The surface covered on bacterial large ribosomal subunit protein bL17 spans helices, strands and the loops beside them, mixing hydrophobic side chains with arginines and other polar groups. The binder is a nanobody. The structures and outcomes described here come from a structural model: they are plausible predictions that no experiment has checked.

Target sequence: MSDLRKLGRRTDHRNAMLRNLVQSLLENGRIITSVTRAKEAQKLAEKMITLAKRGDLHARRQALAYIYNNDVVEKLFDEYGPQYKERNGGYTRVLKMGPRRGDATEMAILELV

Starting nanobody: EVQLLESGGGEVQPGGSLRLSCAASGFTFSTNRMSWYRQAPGKQREWVSTINRQGRTSYAESVKGRFTISRDNAKNTLYLQMSSLRAEDTAVYYCATSALPPGSSYGGEGYRYWGQGTLVTVKP

The predicted pose of the binder on its target:
């Protein structure tokens, strides 16, 4: 039995969590999570949007390898790709909300611009 | 509570024009992205257009050049000006936004809100 109070996550669980956060952001347009998770998910979400701007079959296959929900991939390519076509980066933002009750974790909104 | 109420639908001849409105309440309209979607009979709902908080607009390829999205933040109203209408534009049109649930202060997902829709019919 080791220190169970550590905030660290195993790499496999962290990657799955980030994948779920990216999928939720792209599906819903806005999520609340910790500042750390928001910034990490932001990087991955913007990579997905960059793929959608390319719009070719290879880009779509790369997105399908990351996002399990095919409806979200369709939304990514059919809506966000065209929406951000003329923009180079900056497709999302992180808005800090301050600490949450209980454990004082710094929380943020991650949302599409 | 978040409410989105579309209006302005109706019947129109090909090449005609209509202006759809979406009255919004229950959230801070001026800071939210607003979108139009449509759903033709027997088809999946599809994205039409989006306008962000700064007024930057985007359009599905099928409507680009014919539809114009706009917003009036003083009236909390979203608009879709449709011109050069075609038979394939026949659909129920929905406005949509994402807003955080009331009282949300902990981890969670944004929630997408939809209006009831307004029917646009383009007659042959």
């Amino acid at each position: 039995m080791s220190d169970l109070r550590k905030l660290g996550r195993r790499t496999d669980h962290r990657n799955a969590m980030l994948r779920n956060l990216v999928q939720s952001l792209l599906e819903n347009g806005r999520i609340i999570t910790s500042v750390t998770r928001a910034k990490e998910a932001q990087k991955l979400a913007e990579k997905m949007i960059t793929l959608a701007k390319r719009g070719d079959l290879h880009a779509r296959r790369q997105a399908l390898a990351y996002i399990y929900n095919n409806d979200v991939v369709e939304k990514l390519f059919d809506e966000y790709g065209p929406q951000y076509k003329e923009r180079n980066g900056g497709y999302t933002r992180v808005l800090k909300m301050g600490p949450r009750r209980g454990d004082a974790t710094e929380m943020a909104i991650l949302e599409l611009v | 509570e978040v409410q989105l109420l579309e209006s302005g639908g109706g019947e129109v001849q090909p090449g005609g024009s209509l202006r759809l409105s979406c009255a919004a309440s229950g959230f801070t309209f001026s800071t939210n992205r607003m979108s139009w979607y449509r759903q033709a009979p027997g088809k999946q709902r599809e994205w039409v257009s989006t306008i962000n908080r700064q007024g930057r607009t985007s359009y599905a390829e099928s409507v680009k050049g014919r539809f114009t999205i706009s917003r009036d933040n003083a009236k909390n109203t979203l608009y879709l000006q449709m011109s050069s209408l075609r038979a394939e534009d026949t659909a129920v049109y929905y406005c949509a936004t994402s807003a955080l649930p009331p009282g949300s202060s902990y981890g969670g997902e944004g929630y997408r809100y939809w209006g009831q829709g307004t029917l646009v019919t383009v007659k042959p």

Numbering runs sequentially along each chain, without an antibody scheme. At the start, the nanobody's framework residues Tyr37 and Trp47 meet the target helix around Glu79, its CDR1 loop reaches target Arg30 and Gln83, and CDR3 lies along target Arg30 to Ile32. Each step edits the best nanobody so far, called the reference.

What happens with Thr50→Asn in CDR2 and Leu100→Trp in CDR3? The variant is a far poorer predicted binder. Thr50 rests against target Gln83, and Leu100 against target Arg30, Ile32 and Ile109. The variant cannot be placed reliably, so its contacts offer no explanation, and neither edit is kept.

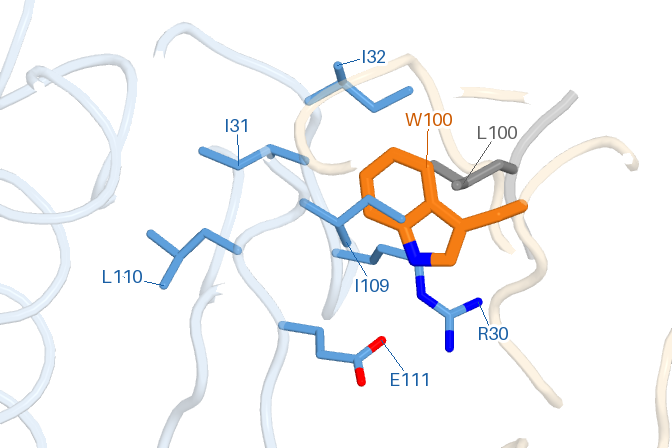
Leu100→Trp, overlaid on the reference pose near target Arg30, Ile32 and Ile109, with the old side chain gray, the new orange and the target blue. Only one of the repeated predictions is pictured each time, with dashes for its possible hydrogen bonds; the text counts only contacts that most of the models share.

How about Arg33→Tyr in CDR1 with Ser98→Arg in CDR3? The pair is predicted to weaken binding greatly. Arg33 hydrogen-bonds to target Gln83, and Ser98 to target Asn28 and Arg30. The replacements may disrupt these bonds, but the new pose is too uncertain to tell.

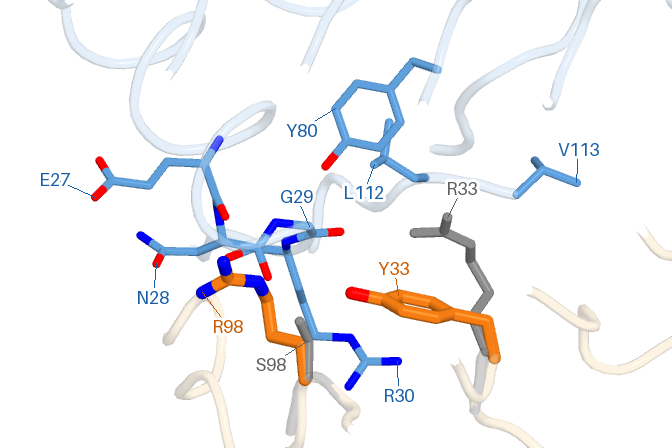
Arg33→Tyr and Ser98→Arg, overlaid on the reference pose near target Asn28, Arg30 and Leu112.

What does Gly110→Phe do in CDR3? It brings a large predicted gain and becomes the reference. Glycine offers a backbone hydrogen bond to target Arg30, whereas phenylalanine lies against target Arg30, Ile31, Ile32 and Ile109, probably shielding hydrophobic surface from water. The nanobody's Gln54 and Tyr106 also gain contacts, while its Arg33 and Leu100 lose some.

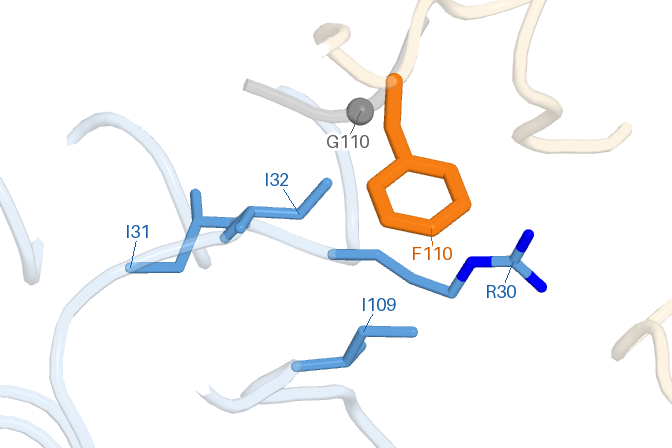
Gly110→Phe beside target Arg30, Ile31, Ile32 and Ile109.

Where do Phe110→Gln and Arg112→Asn, both in CDR3, leave the design? It comes out far behind in the prediction. Gln110 contacts target Asn28 and Arg30 but leaves the isoleucines, and Asn112 only grazes target Asn28, where arginine rests. Lost hydrophobic contact is a likely cause, though neither edit is isolated.

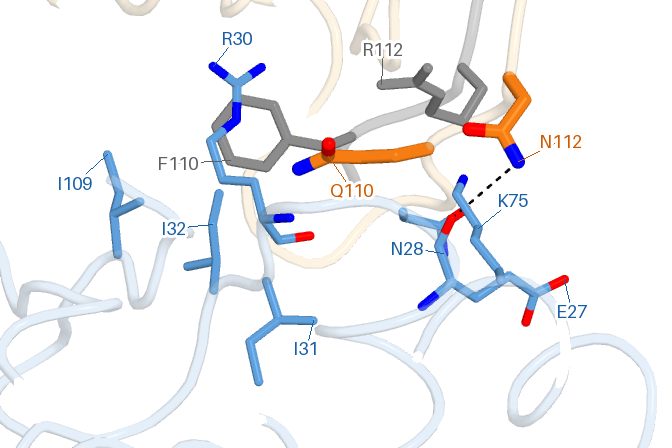
Phe110→Gln and Arg112→Asn near target Asn28, Arg30, Ile32 and Lys75.

What follows from Gln54→Glu in CDR2 with Arg112→Gly? This variant is predicted to bind more tightly, and both edits enter the reference. At position 54, a hydrogen bond to target Arg93 becomes a salt bridge, while Gly112 removes a positive charge near target Lys75. Either electrostatic change could be responsible.

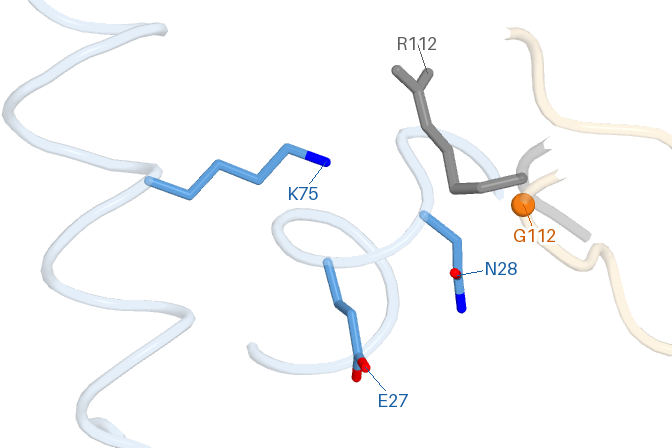
Arg112→Gly near target Glu27, Asn28 and Lys75.

How do Ser98→Glu and Phe110→Trp fare? They give a large predicted loss. In the reference, Ser98 bonds to the backbone of target Asn28 and Phe110 covers target Arg30, Ile31 and Ile32. The larger replacements may not fit, but with no dependable pose that remains a guess.

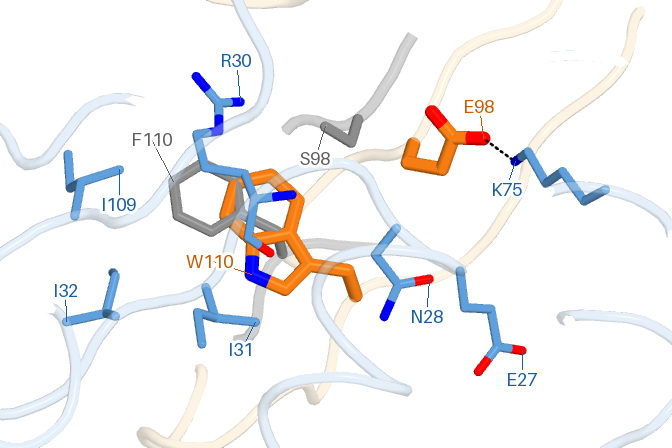
Phe110→Trp and Ser98→Glu near target Asn28, Arg30, Ile31 and Ile32.

Does Tyr106→Ser in CDR3 make a difference? Predicted binding is about the same, so tyrosine stays. It touches target Met97, Pro99 and Arg100 and bonds to the Met97 backbone, whereas serine merely brushes the target. These contacts apparently add little net benefit.

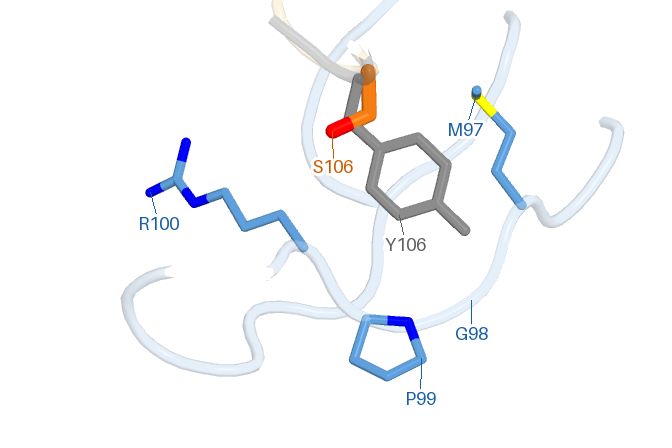
Tyr106→Ser beside target Met97, Pro99 and Arg100.

What about Arg56→Lys in CDR2? The prediction hardly moves, and the reference stands. Arginine sits near the like charge of target Arg87, which lysine scarcely reaches. The edit keeps the positive charge, which may be why little changes.

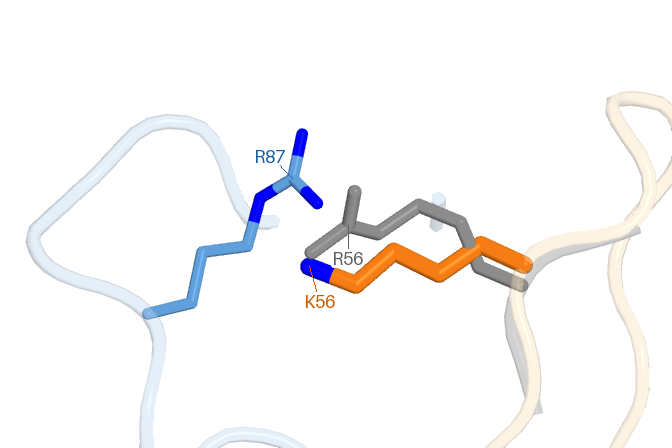
Arg56→Lys beside target Arg87.

What comes of Tyr106→Ala with Phe110→Met? The result is a poorer predicted binder. Alanine gives up the contacts around target Met97, and methionine lies on target Asn28 and Arg30, away from the isoleucines. Since serine is tolerated at 106, position 110 is the likelier cause.

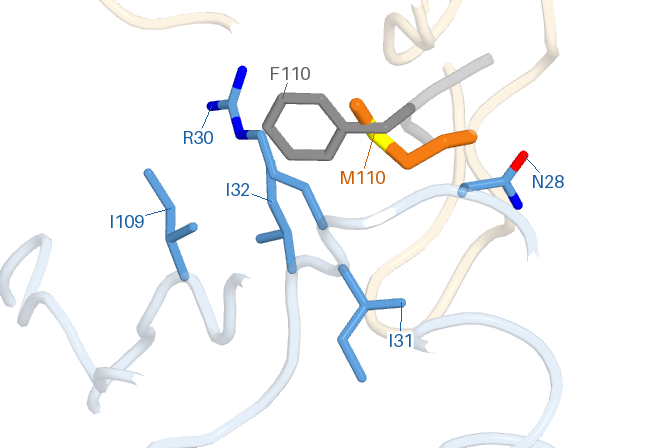
Phe110→Met near target Asn28, Arg30, Ile31 and Ile32.

How does the design respond to Ser58→Thr in CDR2 with Phe110→Asn? It is predicted to bind far more weakly. Threonine keeps serine's contact with target Gln83, but Asn110 trades the ring's packing for a backbone hydrogen bond to target Asn28. That trade looks costly, although this step cannot separate the edits.

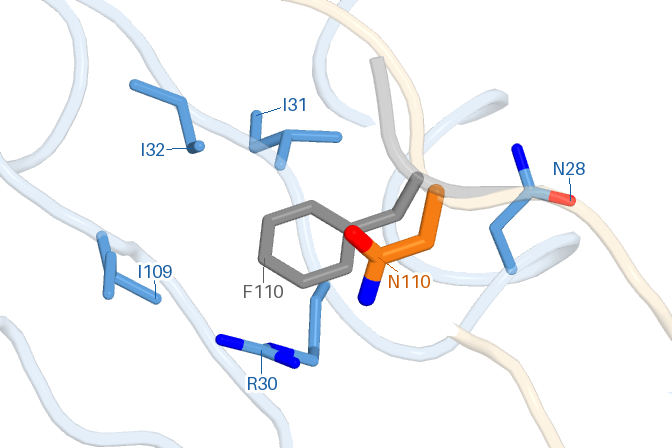
Phe110→Asn near target Asn28, Arg30, Ile31 and Ile32.

What is the effect of Tyr106→Arg? The variant comes out about level in the prediction and is not kept. Like tyrosine, arginine bonds to the backbone of target Met97 and leans on target Met97 and Arg100; it also bonds to target Gly98. This position seems to accept very different side chains.

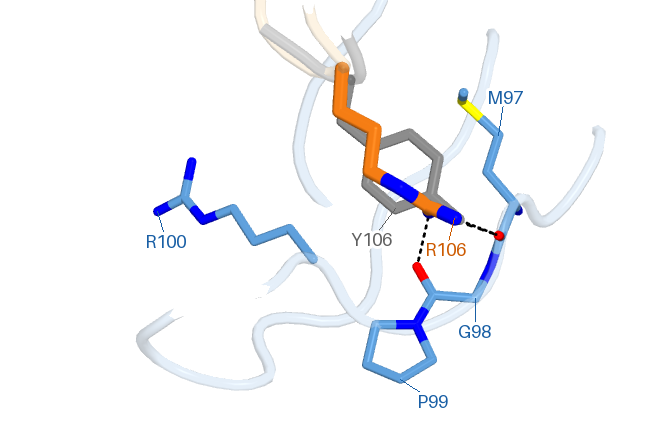
Tyr106→Arg beside target Met97, Gly98 and Arg100.

And Phe110→Tyr? Predicted binding is essentially unchanged, and phenylalanine remains. Tyrosine covers the same target Arg30, Ile31 and Ile32 and adds a backbone hydrogen bond to target Asn28. The shared six-membered ring probably does the work.

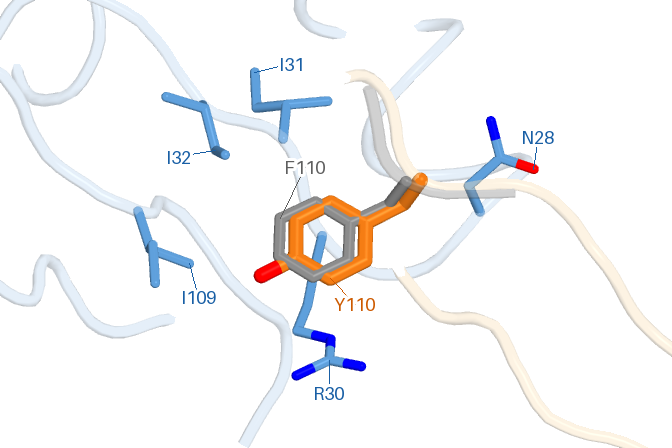
Phe110→Tyr near target Asn28, Arg30, Ile31 and Ile32.

What does Phe110→Asn do alone? It is predicted to weaken binding sharply. The packing on target Arg30, Ile31 and Ile32 disappears, leaving faint contact with target Glu27 and Asn28. A small polar amide appears unable to replace the ring on this hydrophobic patch.

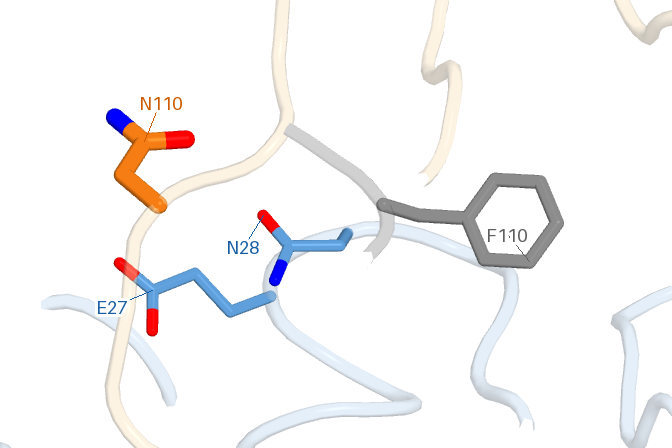
Phe110→Asn near target Glu27 and Asn28, with the reference overlaid on the new pose.

What if Asn32→Trp in CDR1 accompanies Phe110→Gln? A large predicted loss follows. Trp32 rests on target Arg30 in place of asparagine's hydrogen bond, and Gln110 loses the ring's contacts. The nanobody also shifts, pairing its Arg33 with target Glu79 but bringing its Arg53 near target Arg30, so the cause is hard to localize.

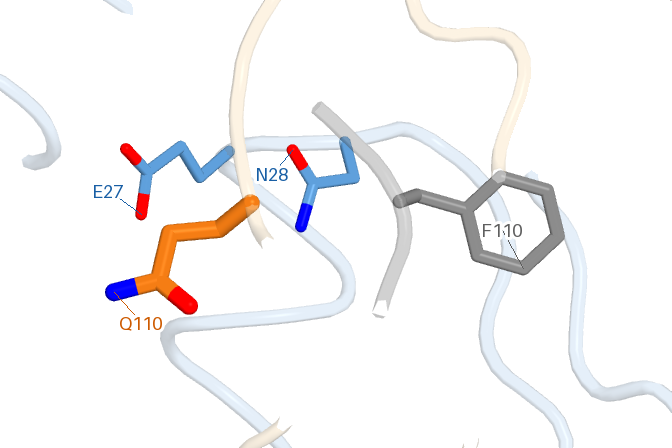
Phe110→Gln near target Glu27 and Asn28, with the reference overlaid on the new pose.

How does Leu100→Phe combine with Phe110→Arg? The variant comes out behind in the prediction. Arg110 makes no lasting contact, while Phe100 extends leucine's contact with target Ile32 to target Arg30 and Ile109. The new ring may partly compensate for the missing one.

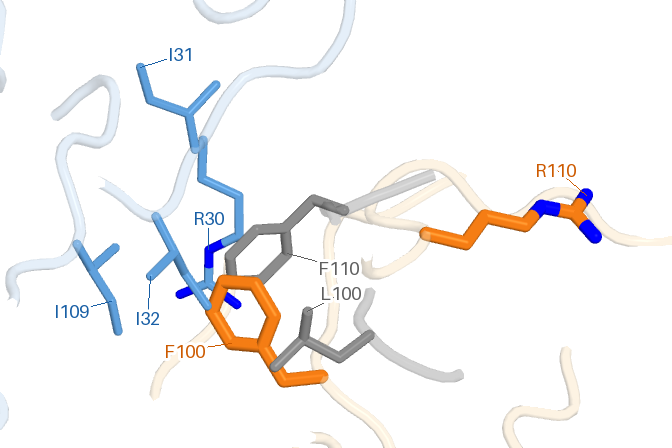
Phe110→Arg and Leu100→Phe near target Arg30, Ile31, Ile32 and Ile109.

Where does Arg33→Phe lead? It makes a much poorer predicted binder. Arginine hydrogen-bonds to target Gln83, Tyr84 and the Val113 backbone, and rests on target Leu112. Phenylalanine's side chain cannot form those bonds, a plausible explanation, though the variant has no trustworthy pose.

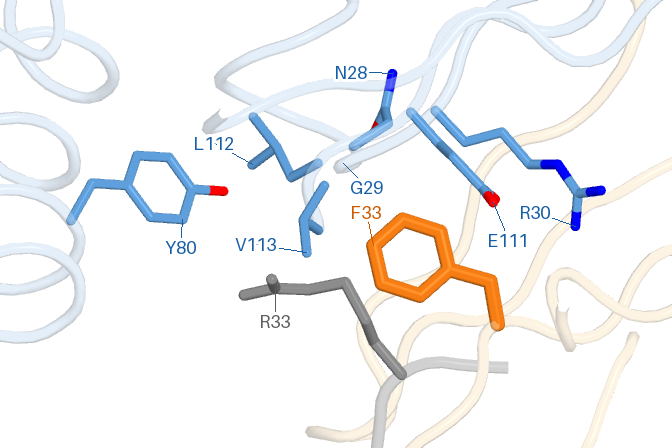
Arg33→Phe near target Tyr80, Leu112 and Val113.

What do Arg56→Asp and Gly112→Arg do together? They are predicted to strengthen binding, and both join the reference. Asp56 turns the like-charge pairing with target Arg87 into a salt bridge. Arg112 regains contact with target Asn28, despite nearing target Lys75, and the nanobody's Ser98 settles against target Arg30. The salt bridge is a reasonable explanation, but neither edit is tested alone.

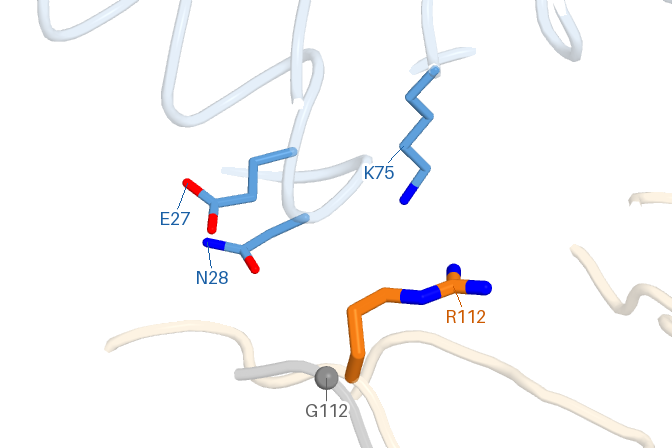
Gly112→Arg near target Glu27, Asn28 and Lys75.

This reference is the best design overall, a far better predicted binder than the start, with a confidently modelled interface. Its net edits are Gln54→Glu, Arg56→Asp and Gly110→Phe.

Final nanobody: EVQLLESGGGEVQPGGSLRLSCAASGFTFSTNRMSWYRQAPGKQREWVSTINREGDTSYAESVKGRFTISRDNAKNTLYLQMSSLRAEDTAVYYCATSALPPGSSYGGEFYRYWGQGTLVTVKP

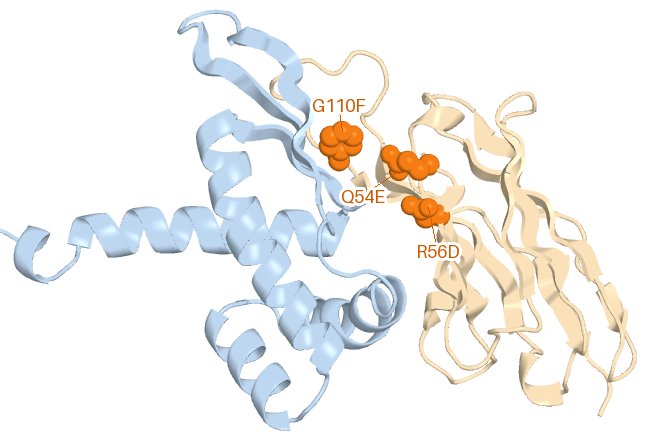
The final complex, with the target pale blue, the nanobody pale orange and side chains that differ from the start as orange spheres.

What, then, does this target want? The predictions most clearly favor phenylalanine or tyrosine at nanobody position 110, covering target Arg30, Ile31 and Ile32, and arginine at 33, bonding to target Gln83, Tyr84 and Val113. They also favor acidic side chains at 54 and 56, opposite target Arg93 and Arg87, and probably a small serine at 98, though that evidence comes from paired edits. Position 106 is tolerant, and 112 shows no clear preference. The predictions argue against glycine, amides or flexible chains at 110, aromatic replacements at 33 and, more tentatively, positive charge facing target Arg87.